User: What catches my eye on this target is one methionine, a greasy side chain on a helix crowded with glutamates. It belongs to the Type II toxin-antitoxin system HicB family antitoxin, from PVC group, and an antibody Fv has been placed against it. Here are the starting sequences.
Target: MKTLFDYQVACRRDDNGSFAAYAPALTGCHAIGETPEAAQSELHHVFDMIVEEYREQGKPLPADDDLPPARSG
Starting design: VH: EVQLVESGGSVVQPGRALRLSCAASGITFSSRPLYWVRQAPGKGLEWLGYINPRNGYTYYADSVKGRFTISRDNSKNTLYLQMNSLRIEDTAVYYCAKIPFPAVAGENSKNVWGQGTTVTVSS VL: QSVLTQPRSVSGSPGQSVTISCTGTSSDVEYLDYVSWYQQHPGKAPKFMIYDVSKRRSGVPDRFSGSKSGNTASLIISGLQAEDEADYYCSSQGPGMIYVFGGGTQLTVL

Structure prediction before any mutation:
Amino acid sequence: MKTLFDYQVACRRDDNGSFAAYAPALTGCHAIGETPEAAQSELHHVFDMIVEEYREQGKPLPADDDLPPARSG
Amino acid sequence: EVQLVESGGSVVQPGRALRLSCAASGITFSSRPLYWVRQAPGKGLEWLGYINPRNGYTYYADSVKGRFTISRDNSKNTLYLQMNSLRIEDTAVYYCAKIPFPAVAGENSKNVWGQGTTVTVSS
Amino acid sequence: QSVLTQPRSVSGSPGQSVTISCTGTSSDVEYLDYVSWYQQHPGKAPKFMIYDVSKRRSGVPDRFSGSKSGNTASLIISGLQAEDEADYYCSSQGPGMIYVFGGGTQLTVL
């Protein structure tokens, strides 16, 4: 029973001035917002959807990797 | 068997409102996210949004944000789409669907669509 | 316009091969790492055919294959048959979007 608090989360500014929040250990777990706080709030909702998909498929959630992702522009 | 049945489509004038329903059976509705997708005549599929079944949070495509509202009633196993300020461009067949989340899609992912309900916006 | 761009139509003769492309609008190819493909015959619900770029669902003939290169995913249909005449959609996530379909490609079999 993992929550988003069990994962490392990153947030950064996009090219267009909006903010991206993401959990690198979970493919597709990312969200955009006009502020860092809005992006992180949206990320919780995306995380919930990902959790449901794993549950529906009978798969365990991936473990959080402690390695920060290399981010290219 | 999982079944989704949409209803409420009709012919309406621009600027009016309409509410669509999606009755679900054969699934545990309270734990399953369902999506609204539409398809205009002769056009492609357009994902419109969903409501989180656990906390009620909603997410909308930009094309309908501010005009459409998704809600659910777990006691009736029913998903709703409230459409306000309808435009001619909203003319489409409207589906509710359970489709795979792209990043996690796999062999056991569900792909279940209703038959659709038709909304025609014209004067 | 969708952030996933597909050709409007493609055509081929029975026995030939066709390719349907699905191109992202950004150079960020991560969204194409989990592209799925749907087939929709007229009046029918879309059928979930391929996931994770190249993996076929059970029951999908092996003449359907998927690949990607750069910011373009491709659905390749070899040994084209009359029943392959349908609309085809790629799907994935996009920038700021949980879910997006490509614009769709109408395949005609001559």
How does the starting design meet that methionine?

Expert: The methionine is M49 of the target. In VH, Y35, Y50 and F101 pack on it. Around that greasy center the contacts turn polar: R32 and K98 of VH pair with the target's E56, N52 hydrogen-bonds to D48, Y57 reaches E42 and H45, and S109 hydrogen-bonds to E53 and Q57. VL adds Y34 against T27 and Q93 at the backbone of G28.

User: Has any of this been measured?

Expert: No. The poses and the binding effects are plausible, but all of them are computed predictions.

User: Take S to N at position 109 in VH with Y to N at position 31 in VL. If those were the only differences from the best design so far, would predicted binding remain the same?

Expert: No, it is predicted to decrease, so the starting design stays the best. S109, in CDR-H3, hydrogen-bonds to the target's E53 and Q57, while Y31, in CDR-L1, has no steady contact. Asparagine is also polar but larger, and may fit less well there. The new pose is too uncertain to confirm that, or to separate the two edits.

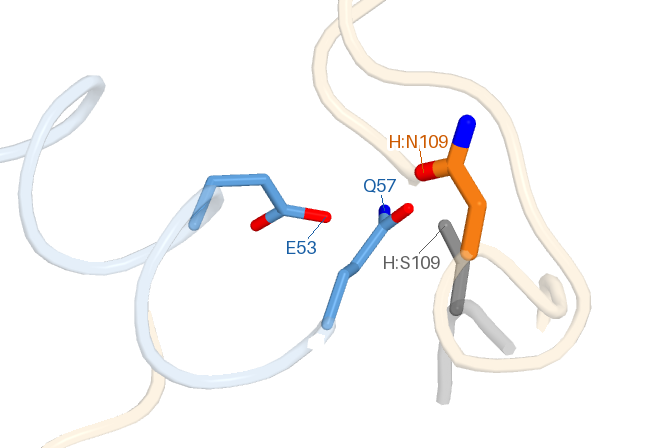
Close-up of S to N at position 109 in VH, with the old side chain in gray, the new one in orange and the target's E53 and Q57 in blue. Only one of the repeated predictions is pictured each time, with dashes for its possible hydrogen bonds; only those that persist from model to model count as bonds in the text.

User: Suppose someone swaps in P to D at position 100 in VH and E to D at position 30 in VL. Is that an upgrade for predicted binding?

Expert: No, a predicted downgrade, and the best design is unchanged. P100, in CDR-H3, only grazes the target's E53, and E30, in CDR-L1, only grazes the target's R71. Neither edit removes a strong contact, and the new pose can't be trusted in detail, so the contacts don't explain the drop.

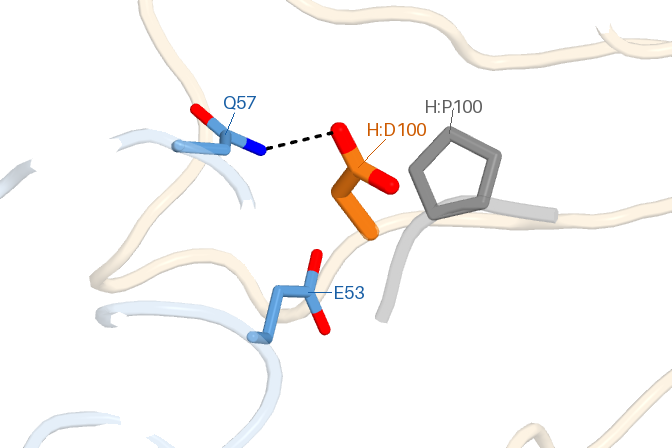
Close-up of P to D at position 100 in VH, with the target's E53 and Q57.

User: How does pairing R to H at position 54 with P to K at position 100, both in VH, alter the predicted interaction?

Expert: The interaction is predicted to be diminished, and the best design stands. R54, in CDR-H2, sits near the target's R55, an unfavorable pairing of like charges that histidine might have eased. K100 brings a positive charge toward E53, yet the pair still loses. As D100 also came with a loss, charge alone doesn't settle position 100. The modelled pose is again unreliable.

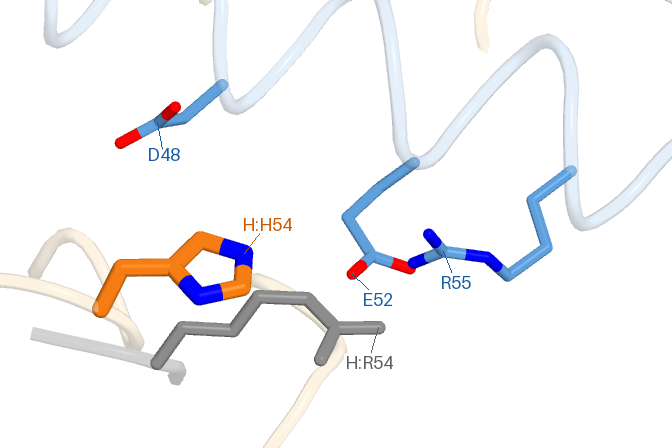
Close-up of R to H at position 54 in VH, laid onto the earlier design's pose, with the target's D48, E52 and R55.

User: What happens to predicted affinity when R to Y at position 54 and I to K at position 99 are introduced into VH?

Expert: Predicted affinity falls, and by a large margin, so neither edit is kept. Y54 removes the like charge near R55. I99, in CDR-H3, is a greasy residue that barely meets E53, and lysine makes it charged. Without a dependable pose, the contacts can't say which edit costs more.

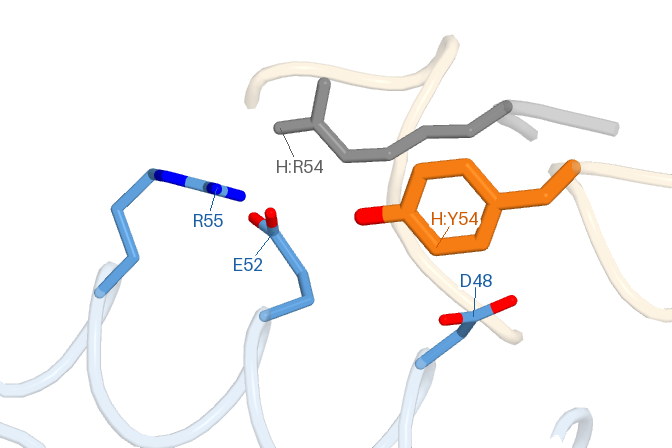
Close-up of R to Y at position 54 in VH, with the target's D48, E52 and R55.

User: If Y to N at position 57 and S to R at position 109, both in VH, were the only differences from the best design so far, would predicted binding hold?

Expert: No, it is predicted to decrease sharply, and the best design is untouched. Y57, in CDR-H2, hydrogen-bonds to E42 and lays its ring on H45. Asparagine keeps polarity but has no ring, which may be part of the cost. R109 replaces the small serine that bonded to E53 and Q57. The new pose is unclear, so the blame can't be divided.

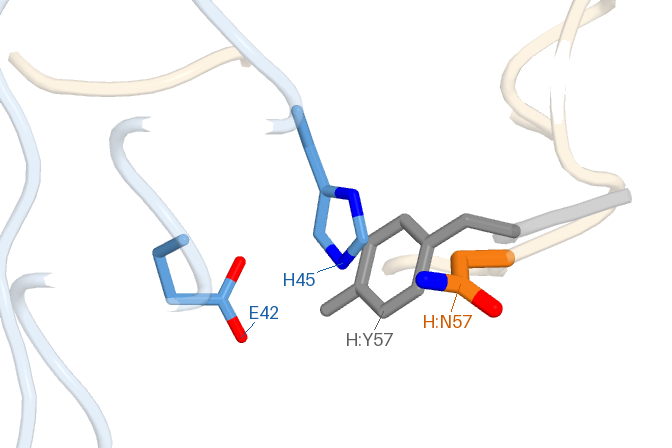
Close-up of Y to N at position 57 in VH, with the target's E42 and H45.

User: Suppose someone swaps in R to K at position 32 in VH and M to A at position 97 in VL. An upgrade for predicted binding?

Expert: Yes, a predicted upgrade, and this becomes the best design so far. In CDR-H1, R32 packed on E56 and formed a salt bridge with it. K32 gives up the packing but bridges both E52 and E56, which may suit this acidic helix. Position 97, in CDR-L3, has no steady contact before or after. Nearby, A103 of VH now packs on G28 and Y34 of VL on H30. The two edits' shares remain unknown.

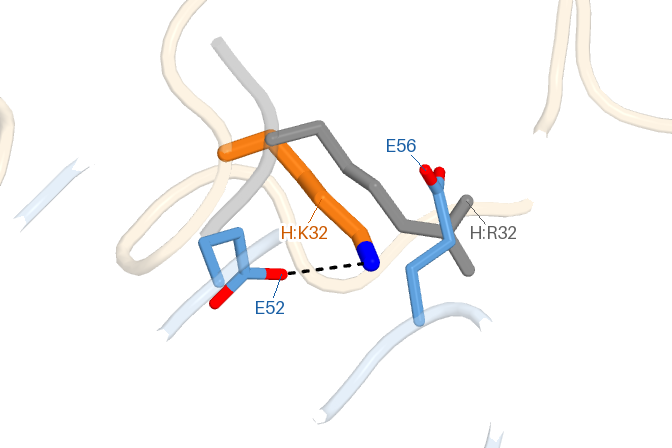
Close-up of R to K at position 32 in VH, with the target's E52 and E56.

User: On that new background, how do R to Y at position 54 and N to A at position 108, both in VH, alter the predicted interaction?

Expert: They leave it essentially unaltered by prediction, so they aren't carried forward. R54 now packs on the target's M1 and pairs with D48, though it is still close to R55. Y54 gives that up and packs on E52 and R55 instead. N52 trades its bonds to H45 and D48 for one to E52, and K32 loses its E52 bridge. A108 still packs on Q57, as N108 did. Gains and losses may simply cancel.

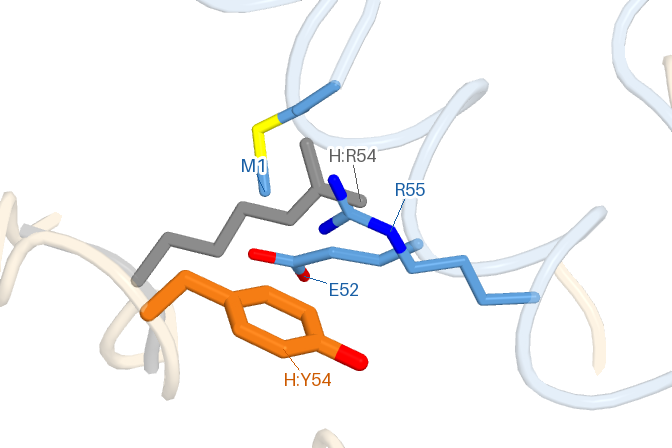
Close-up of R to Y at position 54 in VH, with the old binder laid onto the new pose, and the target's M1, E52 and R55.

User: What happens to predicted affinity when P to F at position 33 and F to H at position 101 go into VH?

Expert: Predicted affinity rises, and this is the new best design so far. P33, in CDR-H1, packed on M49 and E52; the larger, aromatic F33 also covers D48. In CDR-H3, H101 still packs on M49 and I50 and adds G28, but loses F101's packing on E53 and its backbone hydrogen bond there. S31 gains a hydrogen bond to E52, while K98 loses its bridge to E53. The wider cover from F33 may help, but the pair was tried only together.

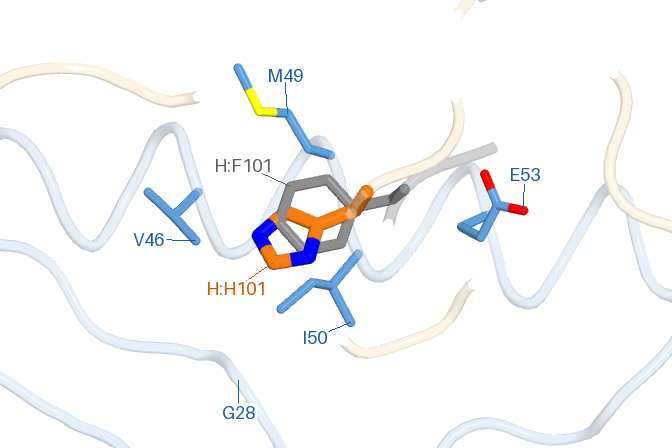
Close-up of F to H at position 101 in VH, with the target's G28, V46, M49, I50 and E53.

User: If A to V at position 105 in VH and D to E at position 33 in VL were the only differences from that design, would predicted binding remain the same?

Expert: Yes, about the same by prediction, so the best design doesn't change. A105, in CDR-H3, barely reaches Q57; V105 grazes Q57 and E53. Position 33, in CDR-L1, has no steady contact either way, and the swap keeps its negative charge. Y35 of VH regains its packing on M49, without a visible payoff.

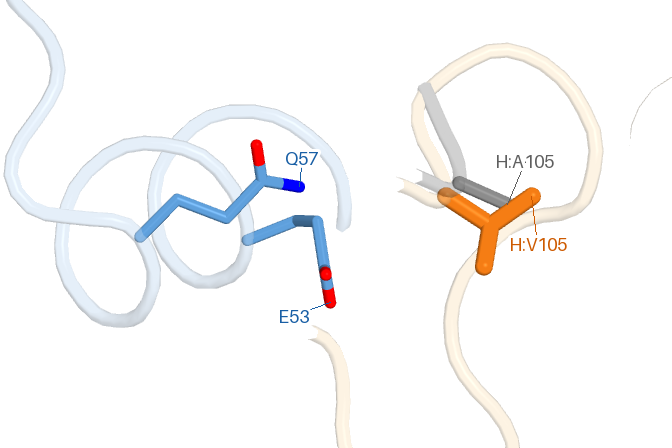
Close-up of A to V at position 105 in VH, with the target's E53 and Q57.

User: Suppose someone swaps in Y to R at position 50 in VH and P to V at position 95 in VL. Is that a predicted upgrade?

Expert: No, a predicted downgrade, and the best design remains. Y50, in CDR-H2, packs on M49. R50 leaves it for a salt bridge with E42 and packing on H45, and Y57 loses its own bond to E42. In CDR-L3, V95 packs on I32, which P95 only brushed. Trading aromatic cover of M49 for charge looks like a poor exchange, though the edits weren't separated.

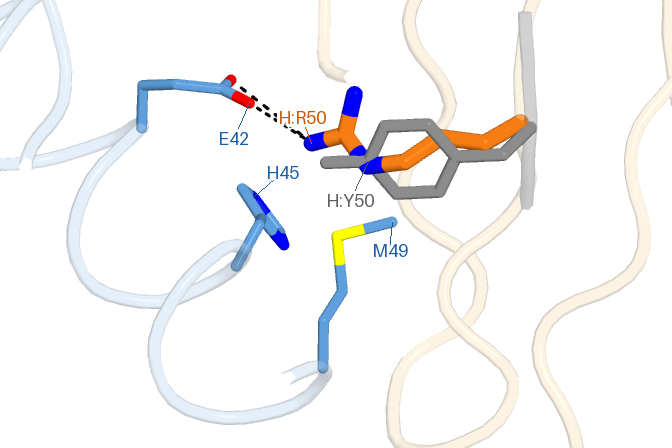
Close-up of Y to R at position 50 in VH, with the target's E42, H45 and M49.

User: How do S to N at position 31 and F to V at position 33, both in VH, alter the predicted interaction?

Expert: It is predicted to be greatly diminished, so neither is kept. V33 still packs on E52 but loses D48 and M49, and N31 only skims E52, where S31 had a hydrogen bond. N52 also drops its bond to H45. Valine's smaller, non-aromatic side chain probably covers too little, although N31 may share the blame.

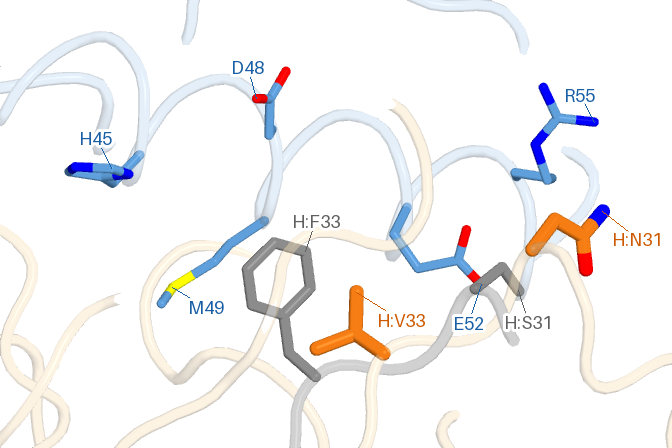
Close-up of F to V at position 33 and S to N at position 31 in VH, with the target's H45, D48, M49, E52 and R55.

User: What happens to predicted affinity when A to V at position 105 in VH returns, this time with Y to I at position 99 in VL?

Expert: Predicted affinity rises, and this pair becomes the best design so far. V105 still only grazes Q57, and position 99, in CDR-L3, has no steady contact before or after. The gains lie elsewhere: Y35 of VH and A97 of VL pack on M49, and H101's side chain hydrogen-bonds to the backbone of G28. V105 brought no gain beside E33, so I99 in VL is the likelier contributor, perhaps indirectly.

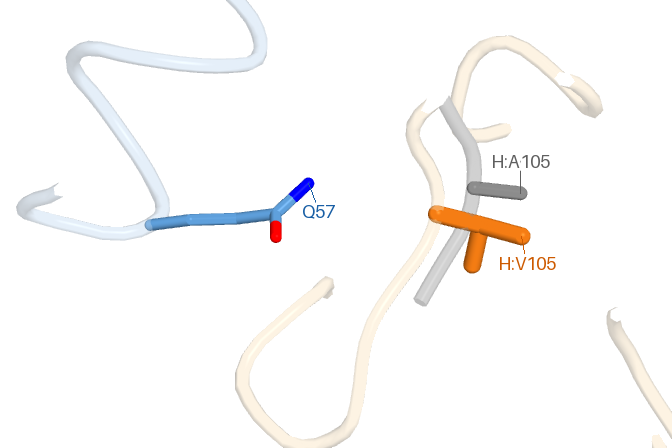
Close-up of A to V at position 105 in VH, with the target's Q57.

User: If S to R at position 31 in VH and E to D at position 30 in VL were the only differences from this design, would predicted binding remain the same?

Expert: Yes, about the same by prediction, and the best design stays. R31 swaps serine's hydrogen bond to E52 for a salt bridge, but it also packs on R55, a like charge. That attraction and repulsion may offset each other. Position 30 of VL has no steady contact in either version.

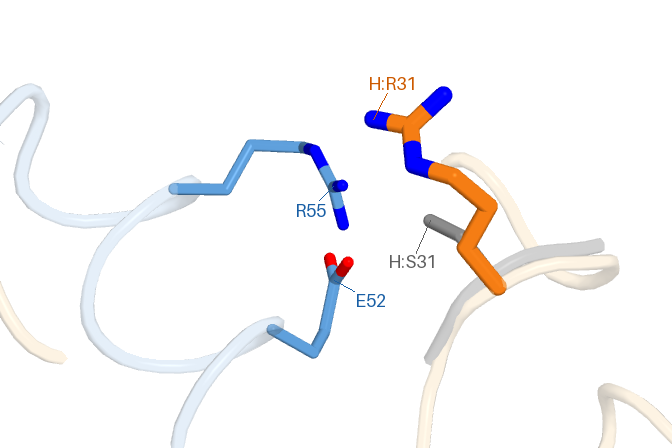
Close-up of S to R at position 31 in VH, with the target's E52 and R55.

User: Suppose someone swaps in K to R at position 32 and E to P at position 107, both in VH. An upgrade for predicted binding?

Expert: No, a predicted downgrade, so K32 and E107 remain. R32 keeps the salt bridge with E52, and position 107, in CDR-H3, makes no steady contact. K98 even regains E53 and Y50 gains H45, while F33 loses E52. These contacts don't clearly explain the loss.

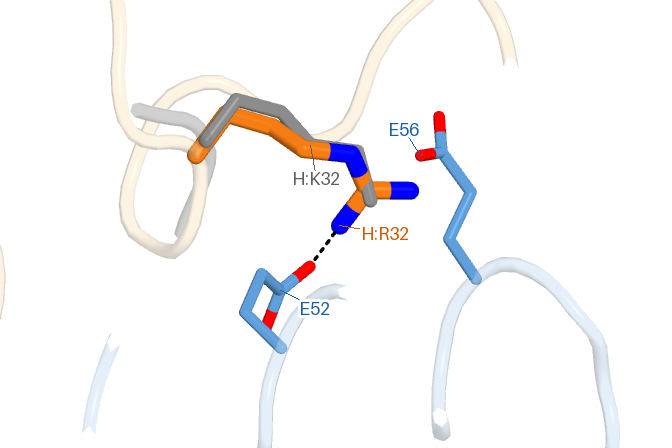
Close-up of K to R at position 32 in VH, with the target's E52 and E56.

User: How does E to P at position 107 in VH alter the predicted interaction when it comes with Y to F at position 34 in VL?

Expert: It leaves the interaction about unaltered by prediction, and the best design stands. F34 packs on T27 just as Y34 did, so the lost hydroxyl seems to matter little. P107 is tolerated here, which makes R32 the likelier cost in the previous design, though not a proven one.

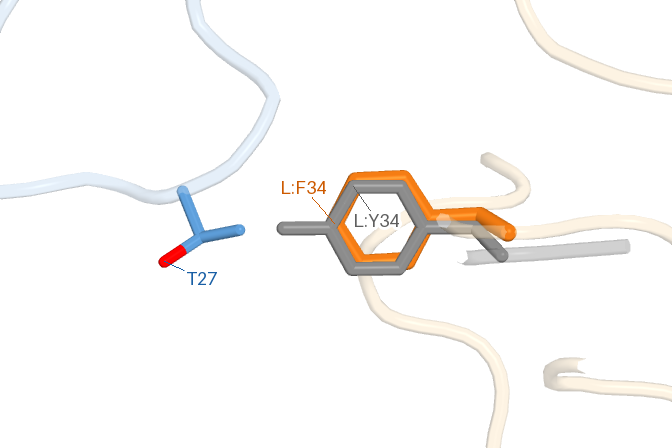
Close-up of Y to F at position 34 in VL, with the target's T27.

User: What happens to predicted affinity when S to R at position 31 and S to L at position 109 are introduced into VH?

Expert: Predicted affinity falls, and the best design is kept. L109 can't replace serine's side-chain hydrogen bond to Q57, and V104's backbone bond to Q57 goes too. R31 packs on R55 without bridging E52 this time. As R31 was neutral beside D30 of VL, L109 is the likelier problem.

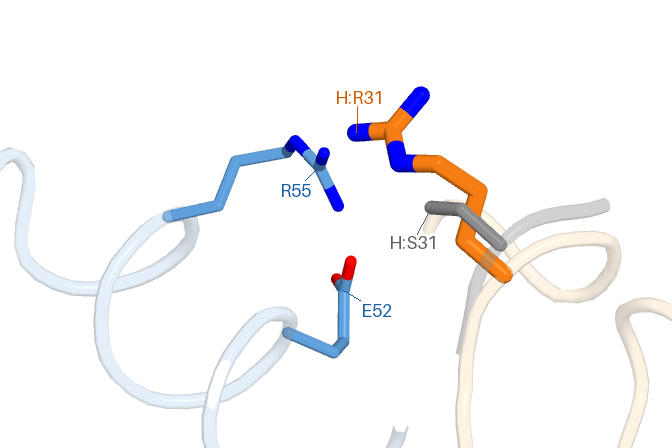
Close-up of S to R at position 31 in VH, with the target's E52 and R55.

User: If S to H at position 31 and H to Y at position 101, both in VH, were the only differences from the best design so far, would predicted binding remain the same?

Expert: No, it is predicted to decrease, so neither is adopted. H31 gives up the bond to E52 and packs on R55. Y101 keeps the bond to G28's backbone and the packing on M49 and I50, and it adds V46 but no longer packs on G28. Q93 of VL loses its packing on G28 and H30. The larger Y101 may crowd that corner, but H31 could also be responsible.

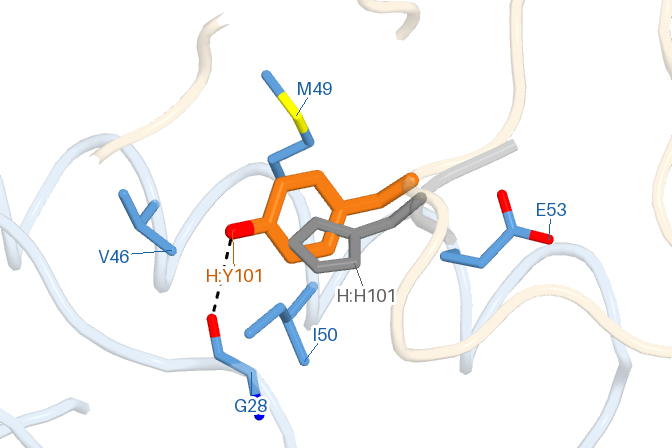
Close-up of H to Y at position 101 in VH, with the target's G28, V46, M49, I50 and E53.

User: Suppose someone swaps in F to S at position 33 and Y to G at position 50, both in VH. Is that a predicted upgrade?

Expert: No, a predicted downgrade, and the best design is unchanged. S33 hydrogen-bonds to E52 but abandons D48 and M49, and G50 has no side chain to offer M49. Y35 lets go of M49 as well, and K32 loses its bridge to E52. Y59 of VH and I98 of VL move onto M49, apparently without making up for the lost aromatic cover.

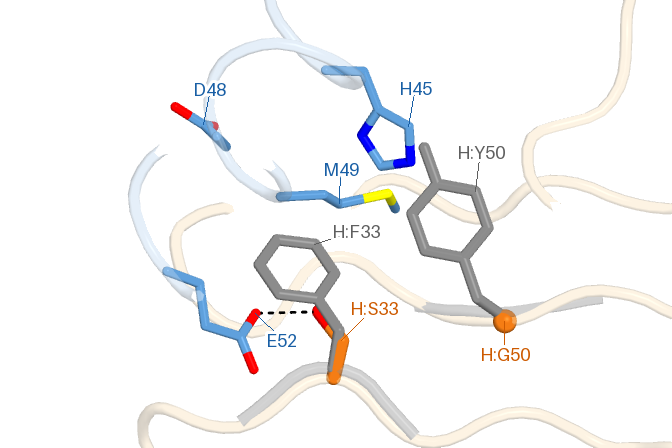
Close-up of F to S at position 33 and Y to G at position 50 in VH, with the target's H45, D48, M49 and E52.

User: So which design ends up on top?

Expert: The one that paired V105 in VH with I99 in VL. It also carries K32, F33 and H101 in VH and A97 in VL, and its binding is predicted to be far better than the starting design's.
Final design: VH: EVQLVESGGSVVQPGRALRLSCAASGITFSSKFLYWVRQAPGKGLEWLGYINPRNGYTYYADSVKGRFTISRDNSKNTLYLQMNSLRIEDTAVYYCAKIPHPAVVGENSKNVWGQGTTVTVSS VL: QSVLTQPRSVSGSPGQSVTISCTGTSSDVEYLDYVSWYQQHPGKAPKFMIYDVSKRRSGVPDRFSGSKSGNTASLIISGLQAEDEADYYCSSQGPGAIIVFGGGTQLTVL

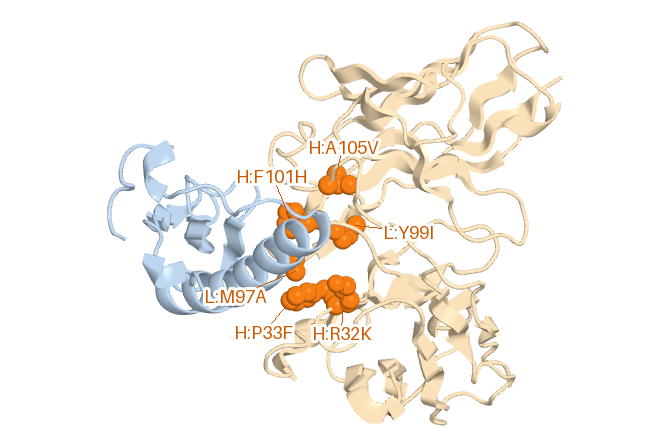
The whole final complex, with the target in pale blue, the binder in pale orange and the side chains that differ from the start as orange spheres.

User: What does this target want from a binder, then?

Expert: The predictions favor a greasy, aromatic center with polar and charged contacts around it. For M49, that means F at 33 and Y at 50 in VH: V and S at 33, and R and G at 50, all came with losses. Y35 and H101 help cover the same patch, and H101 also reaches G28.

Around it, the acidic helix favors positive charge at chosen points. K32 pairs with E52, K98 with E56 and R54 with D48. K looks better than R at 32, though both comparisons included a second edit. Position 54 is more forgiving, since Y was neutral there once.

Small polar residues suit two places. S109 bonds to Q57, and N, R and L there all accompanied losses. S31 bonds to E52; R was neutral beside one partner, while N and H appeared only in losing pairs. Y57 is worth keeping for E42 and H45. In VL, an aromatic ring at 34 suits T27, and Q93 serves G28 and H30.

The predictions advise against stripping aromatic cover from M49, replacing S109, or adding positive charge near R55 in the hope of a gain. Most edits came in pairs, so these are leanings, and whether any of these designs really binds is unknown.